Side-chain changes in a nanobody modelled against a Rheinheimera STAS domain

The binder, a nanobody (VHH), covered a largely helical surface of a STAS domain-containing protein from Rheinheimera, where aromatic and aliphatic side chains lay among polar and charged ones. All structures and outcomes described here were computed, and no affinity measurement supports them.

Target sequence: MSVQITPKADFLVVEFGHDLTIFTVRDCYEALKKLTSMTMEKVILDLSAVNDFDSSGVQLVLWVMQHHKDKNFTLTHSENPAVSRVFQLYSLDFTSDAAAI

Starting binder sequence: QVQLQESGGGLVQAGGSLRLSCAASGNLSDLLAVGWYRQAPGKEREFVAAIFAFGLTKYADSVKGRFTISRDNAKNTVYLQMNSLKPEDTAVYYCASFFGDYWGQGTQVTVSS

Predicted complex (target, then binder):
Amino acid sequence: MSVQITPKADFLVVEFGHDLTIFTVRDCYEALKKLTSMTMEKVILDLSAVNDFDSSGVQLVLWVMQHHKDKNFTLTHSENPAVSRVFQLYSLDFTSDAAAI
Amino acid sequence: QVQLQESGGGLVQAGGSLRLSCAASGNLSDLLAVGWYRQAPGKEREFVAAIFAFGLTKYADSVKGRFTISRDNAKNTVYLQMNSLKPEDTAVYYCASFFGDYWGQGTQVTVSS
């Protein structure tokens, strides 16, 4: 399972699987298109389970936030070493988002 | 929904250059990635190059250093600059969304020795 979207009371949780790479990003892309039909404004992108992450994963994360500008995205567990090393190569820092929920 | 249309193919001598264009009918930024594929007679279609919405590029090993993919958001167009062409680059070149949802009709590239 590459990604799972779970509705909560007033927000959505997007849980990525172990691999967020060129080999899985298509499945994630297709699943995340469903956010267009969902009315909740707050979305948590949960990276806690990610063990393998590459540049295409970065592209997907940036794309989903840009494509759904009507949503408020928060990344959690972006300090996960598998993920944070790759974000640092792109000069991206999402660690301040972790406290909000 | 996005429609893709290739142009710029033709006949060129080995060592020459061509630039292929892929014009999109929708907002190109709505696609996660756009790519070029090619198919020579009697062979399977193969990946050539792709460009993601935020600038990541990927190339097949056979074209690295010779081909450059780029995009122009203002013109809603993706380009494939092909340099140092070889006879084995002869194929029909297709522009496609990288994950295969939308395909162009193809443009012929022929490299003579």

Residues were numbered sequentially along each chain, without an antibody numbering scheme. Every change was made in the binder, and each variant was compared with the parent sequence, meaning the best design up to that point.

L31→F was predicted to be roughly neutral for binding. This CDR1 leucine only grazed target Y29 and W63, and the phenylalanine did the same, so the larger ring apparently found little extra surface to cover. The parent sequence was retained.

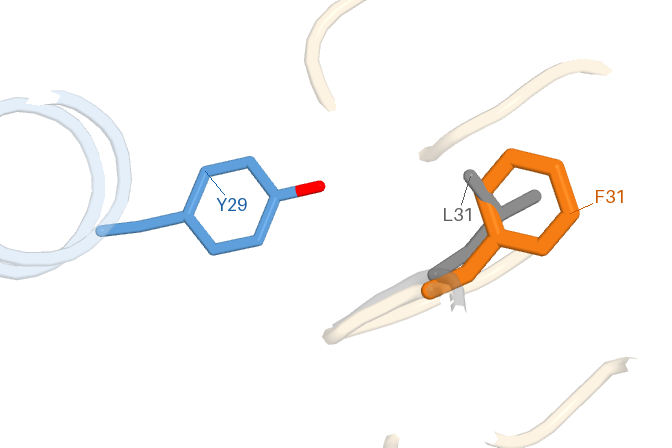
L31→F near target Y29, with the old side chain in gray, the new one in orange and target residues in blue. The close-ups each come from a single predicted structure, whose polar contacts are dashed; a bond that most other predictions lack is treated as absent in the text.

It seemed that D30→Y/F52→P/F99→Q left predicted affinity lower. In the parent sequence, D30 of CDR1 rested against target H67, F52 of CDR2 against target S56 and Q59, and F99 of CDR3 against target V25 and R26, with a backbone hydrogen bond to R26. The variant could not be placed reliably and was dropped. Losing the two phenyl rings may have mattered, but the changes were not separated.

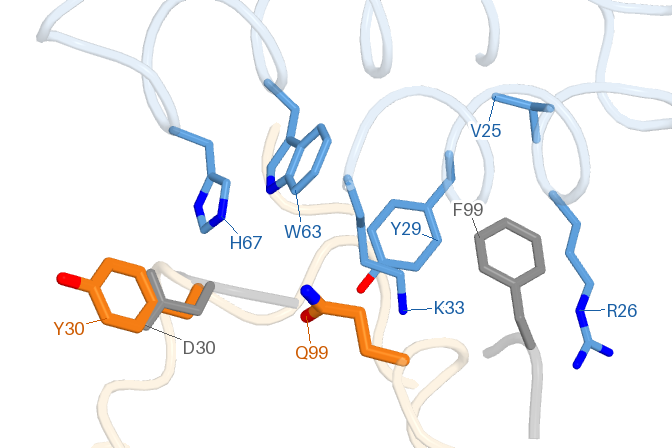
F99→Q and D30→Y laid onto the parent pose, with target V25, R26, W63 and H67.

Adding F54→M was expected to make binding weaker. F54, in CDR2, had lain against target L62, W63 and Q66 while its backbone hydrogen-bonded to Q59. No dependable pose emerged with methionine, suggesting that a flexible hydrophobic chain was a poor substitute for a flat ring here. The change was discarded.

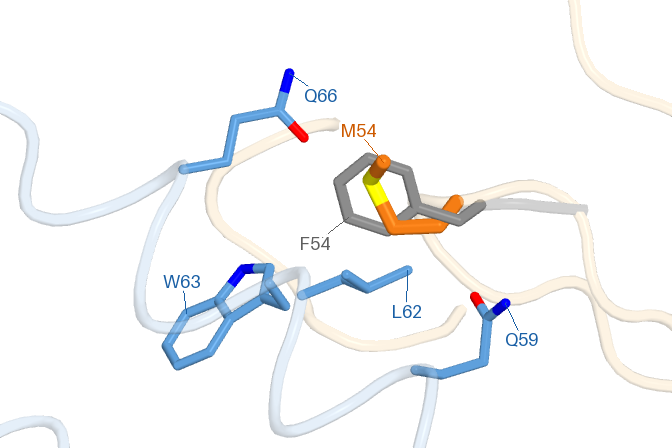
F54→M beside target Q59, L62, W63 and Q66.

F99→L was predicted to be unfavorable for binding and was not kept. The parent's contacts with target V25 and R26 gave way to an uncertain placement. Leucine preserved hydrophobicity, so the site probably depended on the breadth of the aromatic face, which can lie along an arginine side chain.

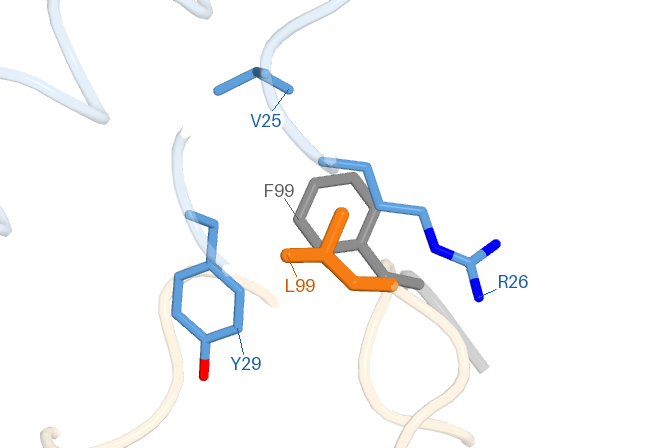
F99→L beside target V25, R26 and Y29.

L31→W/L56→Q appeared to leave modelled affinity lower, and the parent sequence stood. L31 was peripheral, whereas L56 of CDR2 covered target S55, S56 and Q59. The variant had no well-defined binding mode. A more polar residue at 56 may have packed less well, although the bulky tryptophan could also have been responsible.

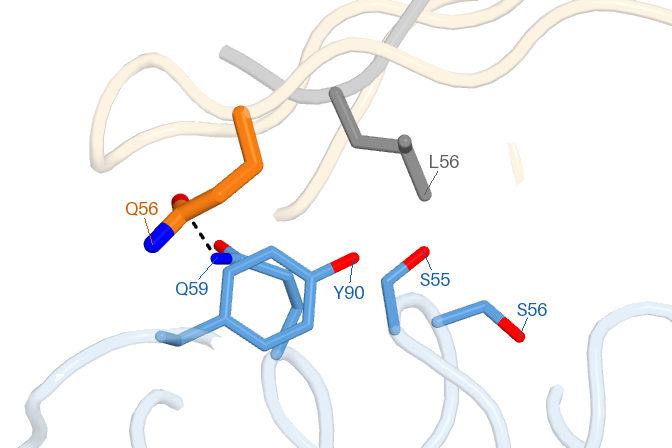
L56→Q beside target S55, S56 and Q59.

With L32→R/D101→I added, binding was expected to be weaker. L32 of CDR1 had nestled among target Y29, Q59, L60 and W63, and D101 of CDR3 had formed a salt bridge with target R26, near the like charge of E30. The variant was not docked with confidence and was set aside. Placing a charge in a mostly hydrophobic site and removing an ion pair were both plausible costs.

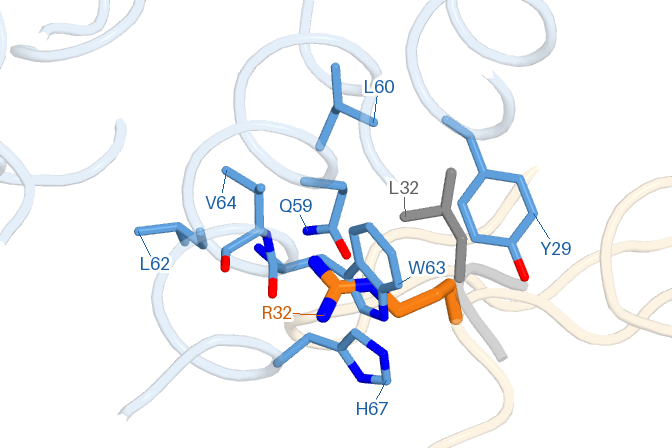
L32→R laid onto the parent pose, among target Y29, Q59, L60 and W63.

D30→L/F52→L/F99→I was computed to be unfavorable for binding and was rejected. Aliphatic side chains replaced the aspartate near target H67 and the rings lying on target S56 and Q59 and on V25 and R26, and no reliable pose remained. This agreed with an aromatic preference at 99, without isolating it.

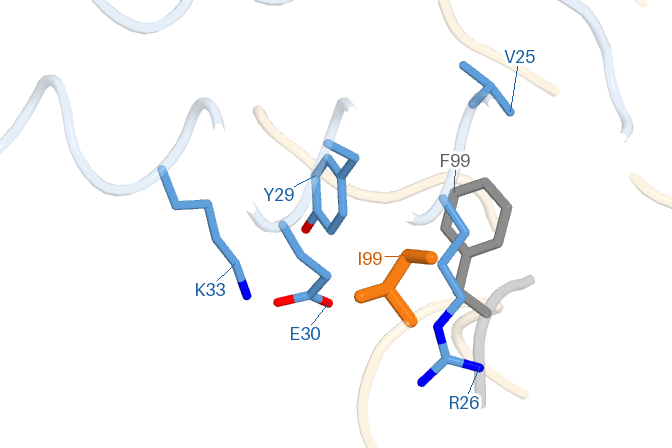
F99→I laid onto the parent pose, with target V25, R26 and Y29.

A53→I/K58→Y seemed to leave predicted affinity higher. In CDR2, A53 had only brushed target Q59 and W63, and K58 had made no persistent contact. I53 now packed against W63 and Y58 against target I22, while binder F54 added side-chain packing on Q59. Both new residues plausibly buried more hydrophobic surface, though their shares could not be told apart. This variant became the parent sequence; in its model, binder F99 also reached target Y29, and binder D101 paired with target K33 instead of R26.

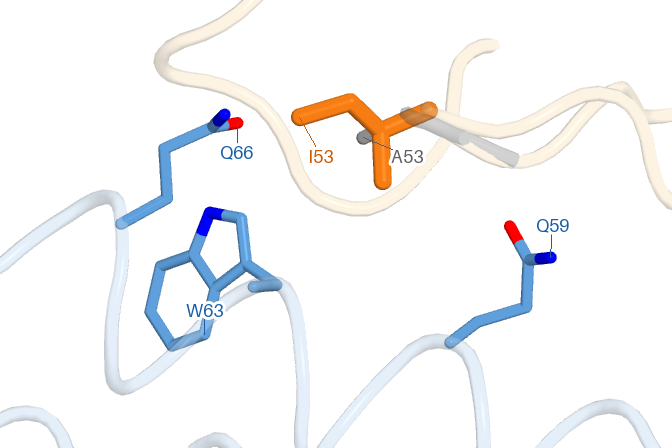
A53→I beside target Q59, W63 and Q66.

Introducing F54→W/F99→T was expected to make binding much weaker. The phenylalanines had covered target Q59, L62, W63 and Q66 on one side and V25, R26 and Y29 on the other. Without them the model did not settle on a complex, and the variant was dropped. Tryptophan may have been too large, but loss of the ring at 99 could have sufficed.

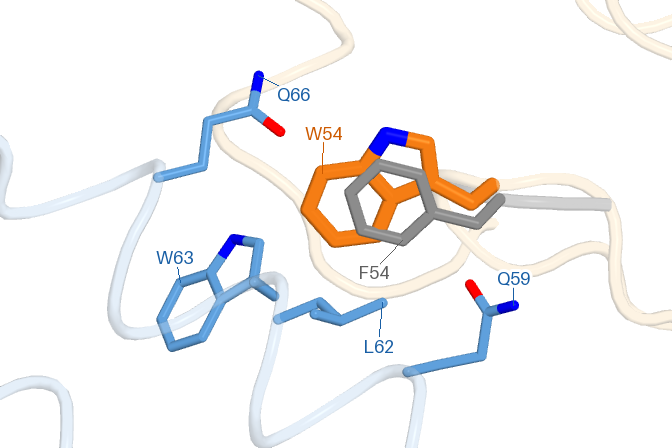
F54→W beside target Q59, L62, W63 and Q66.

F54→L/F99→I/D101→E was predicted to be strongly unfavorable for binding and was not adopted. It removed the same two rings and lengthened the acidic side chain that had paired with target K33. The resulting pose was too uncertain to interpret. Since the charge was preserved, the missing aromatic packing was the likelier cause.

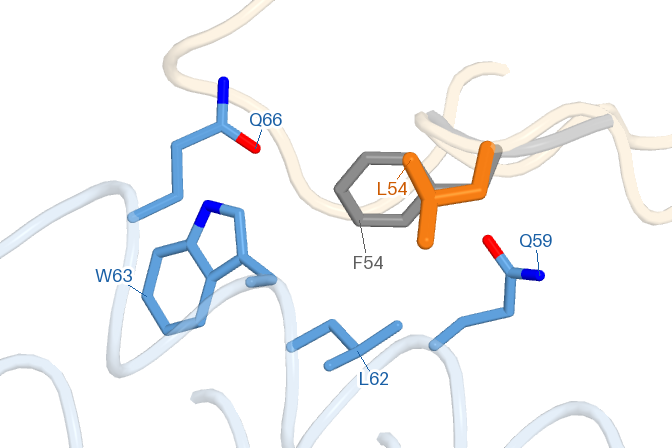
F54→L beside target Q59, L62, W63 and Q66.

It appeared that L32→F left computed affinity far lower. Leucine had fitted between target Y29, Q59, L60 and W63, whereas phenylalanine yielded no credible pose. As the only change, it indicated that hydrophobicity was not enough here; the rigid, larger ring probably did not fit the recess. Leucine was kept.

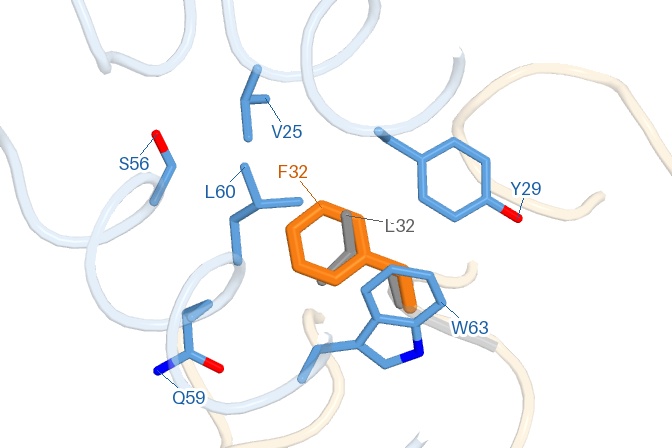
L32→F among target Y29, Q59, L60 and W63.

Adding L31→F/F54→Y/F98→N was expected to make binding much tighter. F31, like the leucine before it, only grazed target W63. Y54 kept the backbone hydrogen bond to target Q59 and the packing on Q59 and L62, no longer packed on W63, and now hydrogen-bonded to Q66. In CDR3, F98 had lacked a stable contact in this parent, whereas N98 packed against target Y29 and hydrogen-bonded to it. Binder D101 gained the same interactions with Y29, and binder F52 reached target V25. The new hydrogen bonds offered a likely explanation, particularly as L31→F had earlier made little difference, but neither F54→Y nor F98→N was examined alone. All three changes entered the parent sequence.

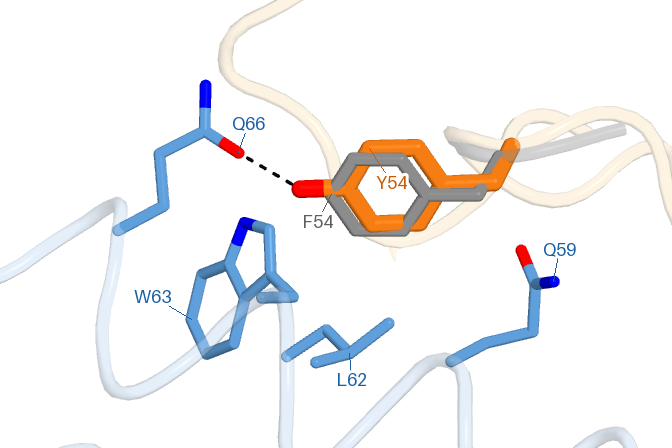
F54→Y beside target Q59, L62, W63 and Q66.

Y54→Q/Y58→K/D101→Y was predicted to be highly unfavorable for binding and was discarded. It removed the ring on target Q59 and L62, the ring on target I22, and the carboxylate that engaged target Y29 and K33. No trustworthy placement was obtained. Glutamine could still form hydrogen bonds but lacked tyrosine's packing surface, one of several possible reasons for the loss.

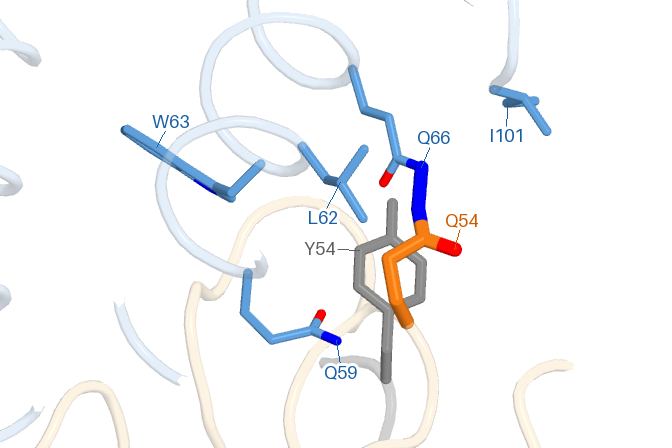
Y54→Q beside target Q59, L62, W63 and Q66.

L32→V/Y54→V seemed to leave modelled affinity much lower, so the parent sequence was unchanged. The variant's position on the target was unresolved. Valine may have been too short to fill the recess by target L60 and W63, and at 54 it offered neither a ring for target L62 nor a hydroxyl for Q66.

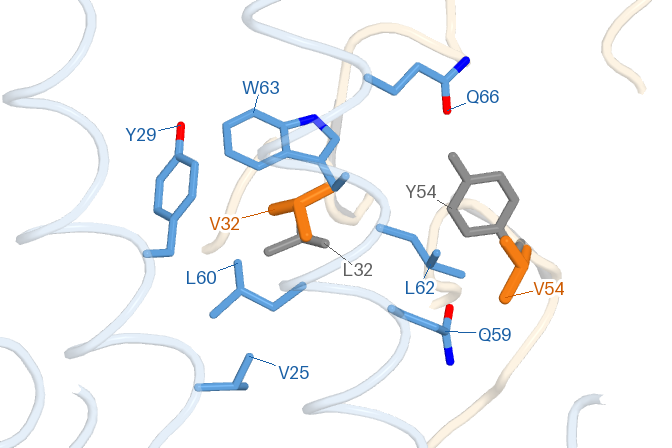
L32→V and Y54→V with target Y29, Q59, L60, L62, W63 and Q66.

With A33→L added, binding was expected to be tighter. Neither alanine nor leucine at this CDR1 position touched the target consistently, so the contacts did not explain the gain. An indirect effect on the neighboring loops was possible. The change was carried into the parent sequence.

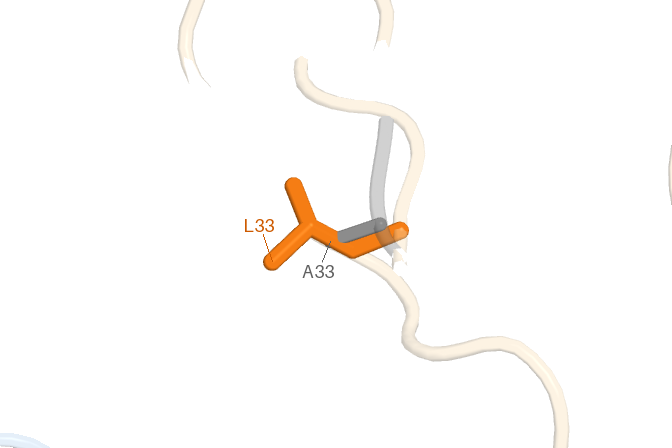
A33→L, with no target residue near enough to be drawn.

D30→L/F99→A was computed to be strongly unfavorable for binding and was rejected. In this parent, D30 made a backbone hydrogen bond to target W63, which leucine could in principle have kept. Alanine, however, removed nearly all of the side chain lying on target V25, R26 and Y29. That was the more probable reason that no convincing pose was found.

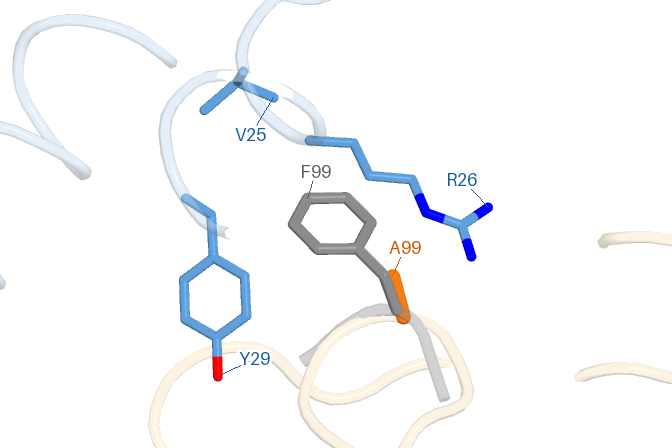
F99→A laid onto the parent pose, with target V25, R26 and Y29.

It seemed that F52→I/F99→S left predicted affinity far lower. F52 by then spanned target I22, V25, S56 and Q59, and shared V25 with binder F99. Replacing both with smaller residues presumably stripped the cover from this patch, and the complex was no longer modelled reliably. The parent sequence was retained, and the separate importance of F52 remained unknown.

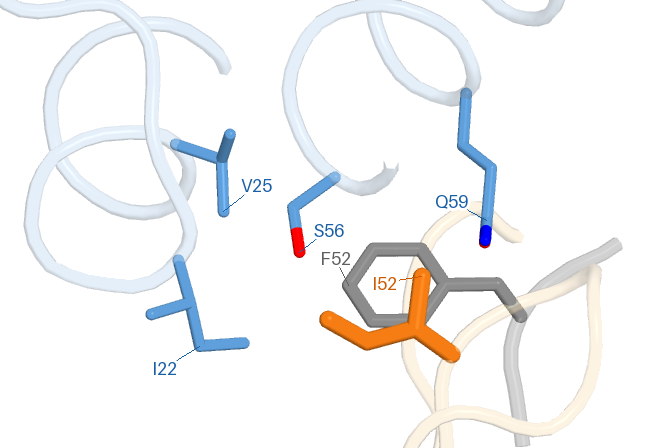
F52→I beside target I22, V25, S56 and Q59.

Adding S29→D was expected to make little difference to binding. Serine and aspartate at this CDR1 position both hydrogen-bonded to target Q66 through the backbone, which probably explained why the side chain mattered little. The change was not carried forward.

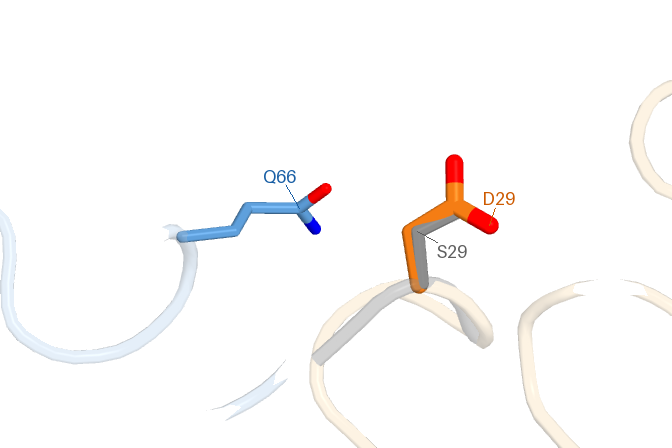
S29→D beside target Q66.

The best design overall carried L31→F/A33→L/A53→I/F54→Y/K58→Y/F98→N. Its interface was modelled with confidence, and it was predicted to bind far better than the starting sequence.

Final binder sequence: QVQLQESGGGLVQAGGSLRLSCAASGNLSDFLLVGWYRQAPGKEREFVAAIFIYGLTYYADSVKGRFTISRDNAKNTVYLQMNSLKPEDTAVYYCASNFGDYWGQGTQVTVSS

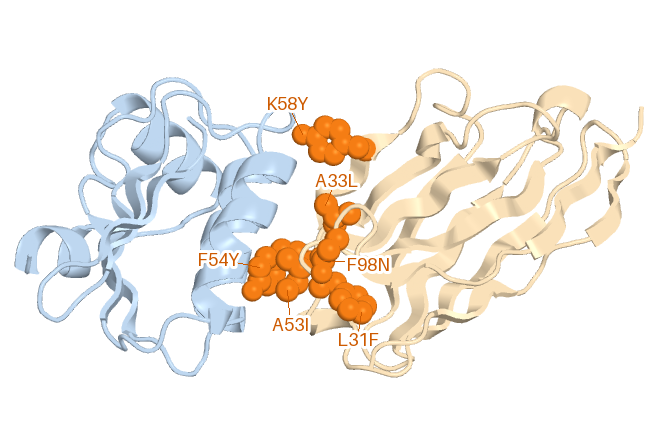
The whole final complex, with the target in pale blue, the binder in pale orange and side chains that differ from the start as orange spheres.

Overall, the predictions favored an interface built on binder positions 32, 54 and 99, where single changes gave the clearest evidence. Position 32 suited leucine in the recess between target Y29, Q59, L60 and W63. Position 54 suited a six-membered aromatic ring on target Q59 and L62, with tyrosine also hydrogen-bonding to Q66. Position 99 suited phenylalanine against target V25, R26 and Y29; every variant that replaced it was predicted to bind less well.

Around this core, on evidence from combined changes, the models favored binder F52 and Y58 over target I22, binder I53 on target W63, and binder L56 on target S55, S56 and Q59. They also favored small polar side chains, N98 and D101, hydrogen-bonding to target Y29, with the aspartate paired to target K33. Leucine at binder position 33 helped without direct contact, while positions 29 and 31 tolerated aspartate and phenylalanine, respectively. The predictions argued against exchanging the rings at 54 and 99 for non-aromatic residues, against enlarging L32 and, less directly, against shortening it or giving it a charge.